Side chain changes in a nanobody against an Allokutzneria universal stress protein

A tryptophan on a helix is the most distinctive residue of this site, which also includes a helical stretch of mixed acidic, nonpolar and basic side chains. The target is a universal stress protein family protein from Allokutzneria, and the binder is a nanobody. All structures and binding effects here were computed by a prediction model, and none was measured at the bench.

Target sequence: MPATAVVRVPEPRTGTRRPCARVVVGIDGSYWSDMALTWAARHASRTDADLRIVSRQDPNPLPGLLAASTGSRLLVLGCRGDQHRAFGLGALVLPVAGSARCDTLVVRGRWHAIAGHQGLVTAIINGGNQDTAVLRAANRIAKVYGSALRVHTRSDGNALDAVFRATDSDILVVARGDAARCGTVTRFALHHAPCPVLVVRQR

Starting nanobody: QVQLVESGGGLVQAGGSLRLSCAASGFAIKYSMMAWYRQAPGKEREWVAAITGLGGYAKYADSVKGRFTISRDNAKNTVYLQMNSLKPEDTAVYYCYVDKSREYWGQGTQVTVSA

Numbering runs sequentially along each chain, without an antibody numbering scheme. Each variant in this ranked series was made from the best design so far, called the reference, and compared with it. The first reference was the starting nanobody, which the model could not place on the target with confidence.

Trial 1 combined Y31W in CDR1 with D99Y and K100Q in CDR3, and the binder was predicted to be looser than the reference. The mutations enlarged one aromatic ring, added another, and removed a negative and a positive charge from CDR3. Neither design had a reliable pose, so there were no contacts to explain the drop, and no single mutation could be blamed.

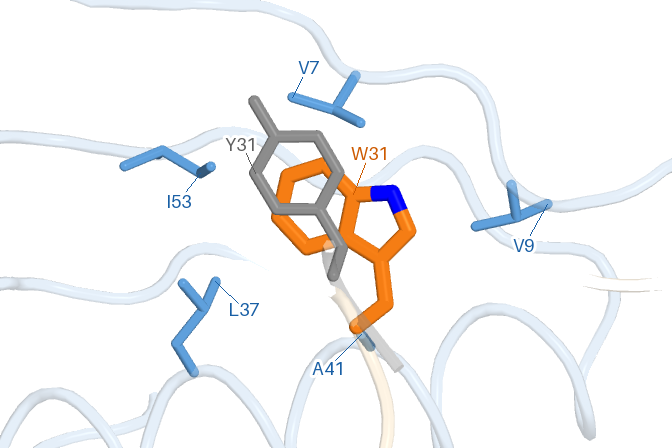
Y31W is shown near target Val7, Val9, Leu37, Ala41 and Ile53, with the old side chain gray, the new one orange and the target residues blue. These views use one predicted model apiece and draw its polar contacts as dashes; a bond that most other predictions lack is treated as absent in the text.

Trial 2 tested Y31H, which, put simply, made the modelled binder stick less tightly. Histidine kept a flat ring at this CDR1 position, but a smaller and more polar one. Losing nonpolar surface may have mattered, although the placement stayed too uncertain to check that idea.

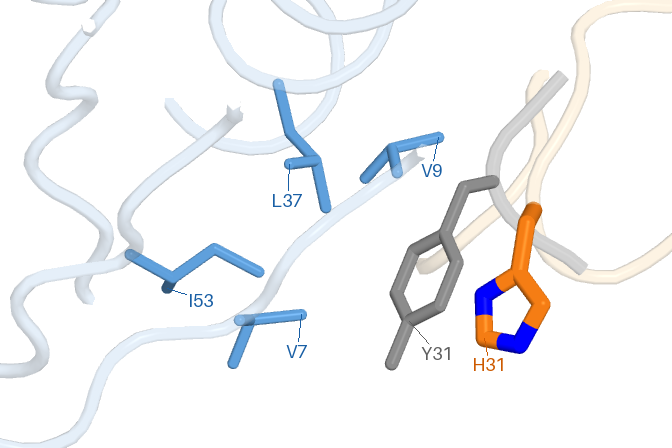
Y31H is shown with target Val7, Val9, Leu37 and Ile53.

In the Y31G variant of trial 3, predicted recognition of the target was poorer. Glycine removed the side chain altogether and would be expected to make the loop more flexible. Again no dependable pose emerged, but both single replacements had now ranked below the binder's Tyr31, which stayed.

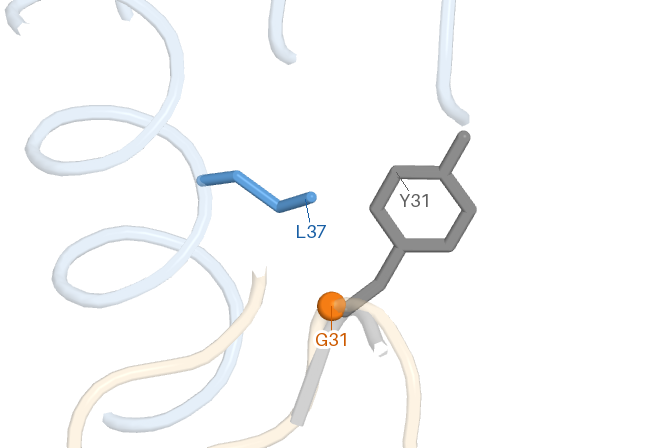
Y31G is shown beside target Leu37, with the old binder laid onto the new pose.

Trial 4 made G55Q in CDR2, and per the model, binding moved upward relative to the reference. The nanobody now took a definite position, with Gln55 making a backbone hydrogen bond to Asp34 on a target helix. Since the bond involved backbone, the benefit may have been indirect: glutamine allows fewer conformations than glycine and could have steadied the loop. G55Q was carried forward in the new reference.

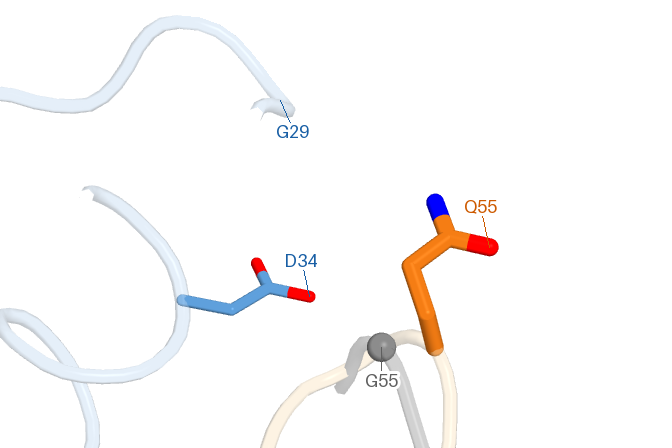
G55Q is shown with target Gly29 and Asp34.

With D99W in trial 5, the binder was predicted to hold the target far less firmly. In the reference, Asp99 of CDR3 lay against target Arg42 and formed salt bridges with both Arg42 and Arg46. Those arginines sit about one helical turn apart, so a single carboxylate can reach both. Tryptophan offered bulk with no charge, and the model could no longer settle on a pose, probably because that pairing was gone.

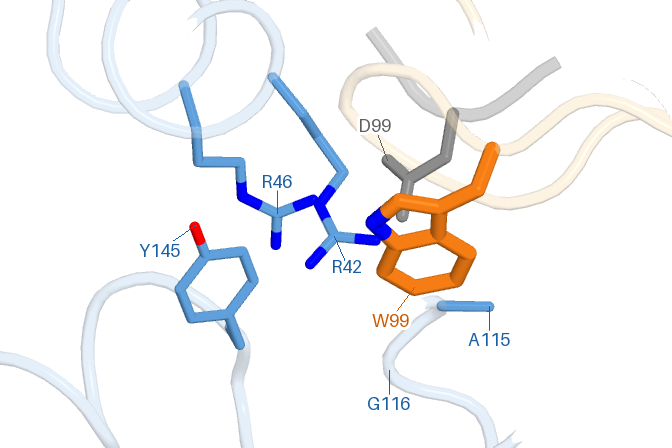
D99W is shown with target Arg42, Arg46, Ala115, Gly116 and Tyr145.

Trial 6 brought together Y31F, G53L and D99Y, and the computed result was a far looser binder than the reference. Beforehand, the binder's Tyr31 had grazed target Leu37, Thr38 and Ala41, its Gly53 had made a backbone hydrogen bond to target Thr38, and its Asp99 had paired with the arginines. The variant had no trustworthy placement. Losing the aspartate was a plausible cause given trial 5, but leucine could also have crowded CDR2 against the helix, and the effects were not separated.

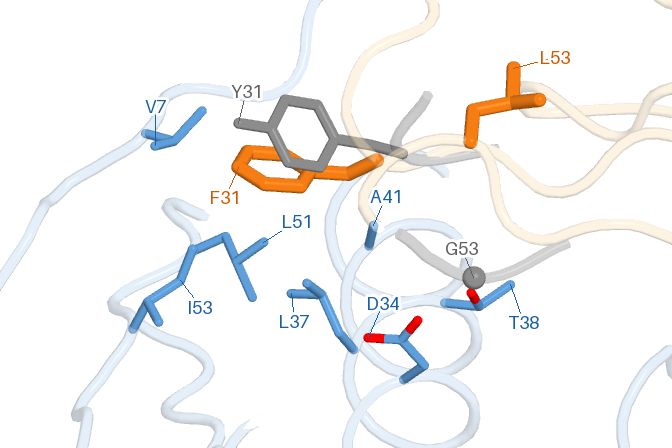
Y31F and G53L are shown with target residues including Val7, Asp34, Leu37, Thr38 and Ala41.

Trial 7 was Y104G, which made the binder stick much less tightly in the prediction. Tyr104, at the end of CDR3, had made no consistent contact with the target, so lost contacts did not explain why the pose became uncertain. One possibility is that the ring supported the loop carrying Asp99, and that glycine left it too mobile. A residue can matter without lying in the interface itself.

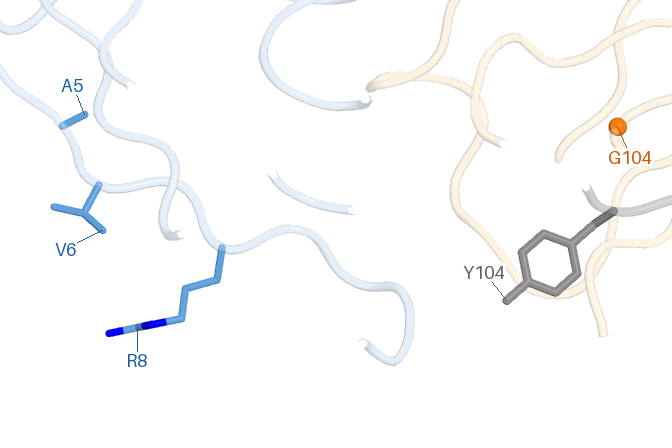
Y104G is shown with target Ala5, Val6 and Arg8.

In trial 8, the variant carrying Y31G, S32G and L54N had far poorer predicted recognition of the target. The binder's Tyr31 and Ser32 had only brushed the helix around target Thr38. Its Leu54 in CDR2 had been more involved, resting on target Leu37 and making a backbone hydrogen bond to target Asp34. The model could not position the variant reliably. Polar asparagine would be a poor partner for leucine, and adjacent glycines could have slackened CDR1, so either change may have contributed.

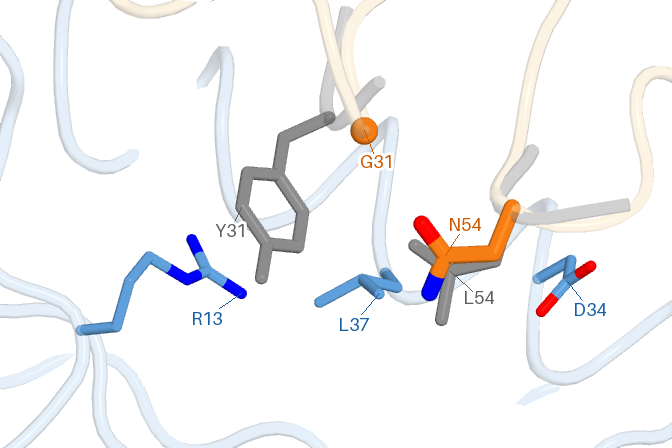
Y31G and L54N are shown with target Arg13, Asp34 and Leu37, with the variant laid onto the earlier design's pose.

Trial 9 changed CDR3 with K100I, S101Y and R102G, and modelled binding moved downward. In the reference, Lys100 had made a backbone hydrogen bond to target Arg46, Ser101 had lightly touched target Ser45 and Arg46, and Arg102 had just reached that same arginine. No clear pose remained afterward. Charge, bulk and flexibility had all changed at once, which left the cause open, and the G55Q design remained the reference.

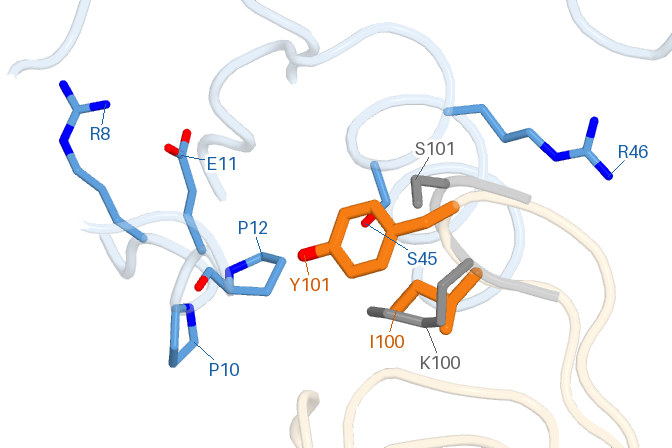
S101Y and K100I are shown with target Arg8, Pro10, Glu11, Pro12, Ser45 and Arg46.

With G53K in trial 10, the modelled binder held the target less firmly. The backbone hydrogen bond from Gly53 to target Thr38 disappeared, Lys53 found no lasting partner, and the nanobody sat in a different pose. A reasonable inference is that this part of CDR2 approached the helix too closely to fit a long side chain. That would also agree with the leucine in trial 6, although it came with other mutations.

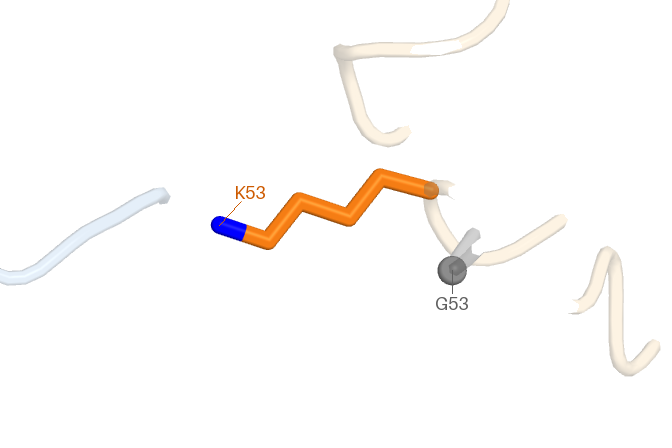
G53K is shown with the old binder laid onto the new pose and no target residue close enough to be drawn.

Trial 11 tested K100W, and the binder was predicted to be tighter than the reference. Where Lys100 had offered a backbone hydrogen bond to target Arg46, Trp100 packed against target Val9, Ala41, Arg42 and Ser45 and hydrogen bonded to the backbone of Val9. An indole has a broad face and an NH donor, which apparently let it span the space between the helix and the neighbouring target loop. K100W joined G55Q in the reference.

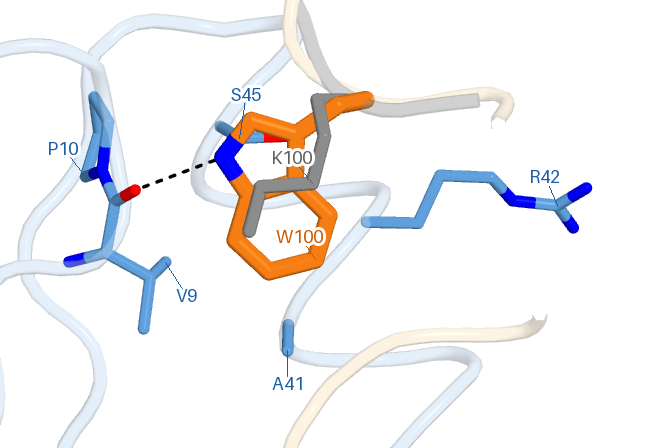
K100W is shown with target Val9, Pro10, Ala41, Arg42 and Ser45.

Trial 12 made W100Y, and in short, the binder was expected to stick less tightly. Tyr100 kept the packing against target Ser45, but lost the contacts with Val9, Ala41 and Arg42, including the hydrogen bond. An aromatic ring alone did not reproduce the effect of tryptophan, presumably because tyrosine is narrower and carries its donor in a different place.

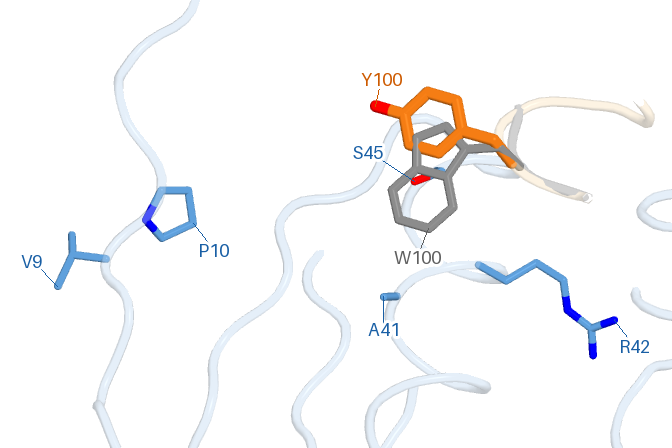
W100Y is shown with target Val9, Pro10, Ala41, Arg42 and Ser45.

In the W100R variant of trial 13, computed recognition was poorer. Arg100 made only glancing contact with target Arg42, Ser45 and Arg46, and over in CDR2, the binder's Thr52 stopped packing against target Trp111. A flexible positive side chain beside two target arginines was probably a poor substitute for the ring that had covered this patch. The reference kept Trp100.

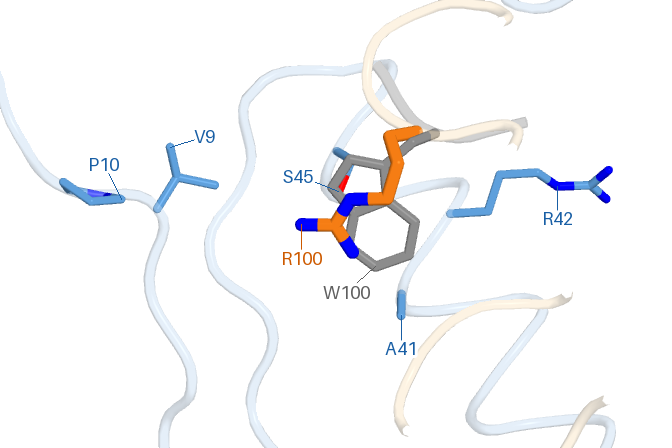
W100R is shown with target Val9, Pro10, Ala41, Arg42 and Ser45.

Trial 14 combined S32A, T52L and R102L, and per the model, binding moved upward. Ala32 skimmed target Thr38 as serine had, and Leu102 was as marginal at target Arg46 as arginine had been. The clearest change was in CDR2. Thr52 had packed against target Met35 and Trp111 and hydrogen bonded to Thr38, whereas Leu52 packed against Met35 and Thr38. The binder's framework Trp47 also lost its contact with target His117. Leucine suits a methionine and the methyl group of a threonine, which may have outweighed the losses, but no variant isolated it. All three mutations were carried forward.

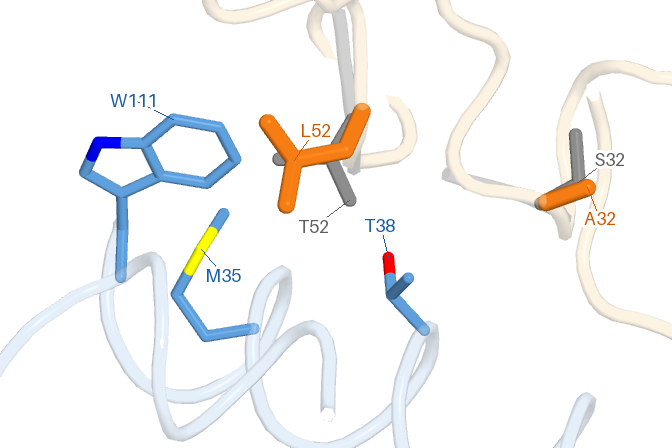
T52L and S32A are shown with target Met35, Thr38 and Trp111.

With A32F, W100T and L102R in trial 15, the binder was predicted to hold the target more firmly. In the reference, Trp100 had covered target Ala41, Arg42 and Ser45, with a hydrogen bond to Ser45 and a backbone hydrogen bond to Arg46. Thr100 only grazed Arg42, Ser45 and Arg46. Meanwhile, binder position 32 went from a faint touch on target Thr38 to a phenylalanine lying across Ala41, Arg42 and Ser45, and the restored Arg102 stayed at the edge of target Arg46. It appears that CDR1 took over the patch that CDR3 had covered, though the gain could be assigned only to the combination. This variant became the reference.

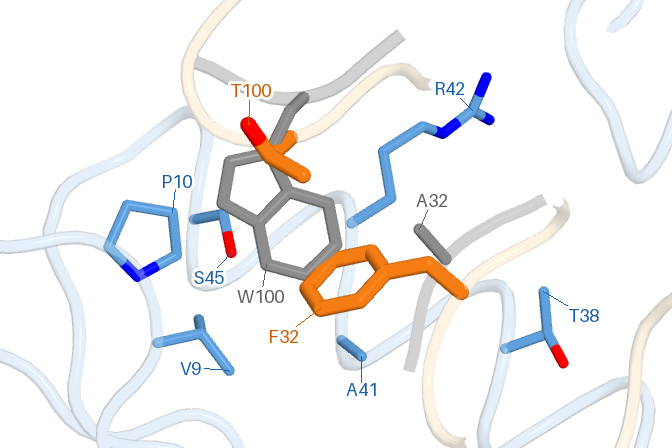
W100T and A32F are shown with target Val9, Pro10, Thr38, Ala41, Arg42 and Ser45.

The trial 15 design was the best overall, with a confidently modelled interface and predicted binding far better than that of the start. Its net mutations were S32F, T52L, G55Q and K100T.

Final nanobody: QVQLVESGGGLVQAGGSLRLSCAASGFAIKYFMMAWYRQAPGKEREWVAAILGLQGYAKYADSVKGRFTISRDNAKNTVYLQMNSLKPEDTAVYYCYVDTSREYWGQGTQVTVSA

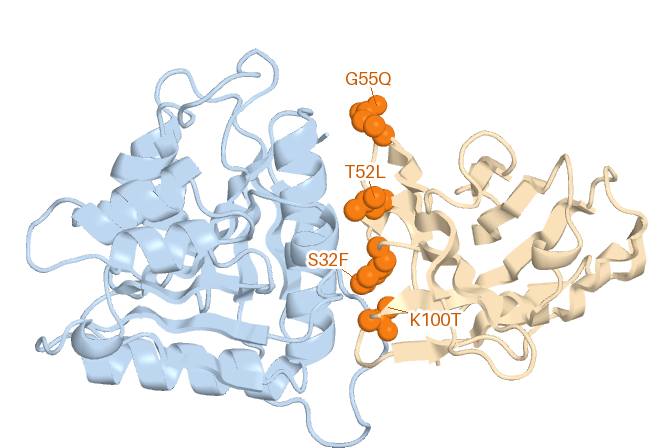
The whole final complex is shown with the target pale blue, the binder pale orange and the side chains that differ from the start as orange spheres.

For this target, the predictions favored a binder that followed the chemistry of the helix from Asp34 to Arg46. At the acidic end, CDR2 lay close enough for backbone hydrogen bonds from Gly53 to target Thr38 and from Leu54 and Gln55 to target Asp34. The preferred loop had glycine at 53, glutamine over glycine at 55, and leucines at 52 and 54 against target Met35 and Leu37. At the basic end, the predictions favored an acidic residue at binder position 99, facing target Arg42 and Arg46. They also favored a large aromatic side chain over target Ala41, Arg42 and Ser45, supplied by Trp100 or, in the best combination, by Phe32 with a small Thr100.

Mostly nonpolar and aromatic contacts surrounded that core. The binder's Tyr31 lay on target Val7 and Leu37, its Phe27 on target Pro10, and its Tyr57 on target Tyr31, Asp34 and Met35. Target Trp111 was met by the binder's Met33, Trp47, Ala50 and Lys59, although none of those was varied. The predictions argued against a long side chain at binder position 53, an aromatic in place of Asp99, arginine in place of Trp100, a smaller residue at 31, and glycine in place of Tyr104, even though that tyrosine had no regular partner on the target.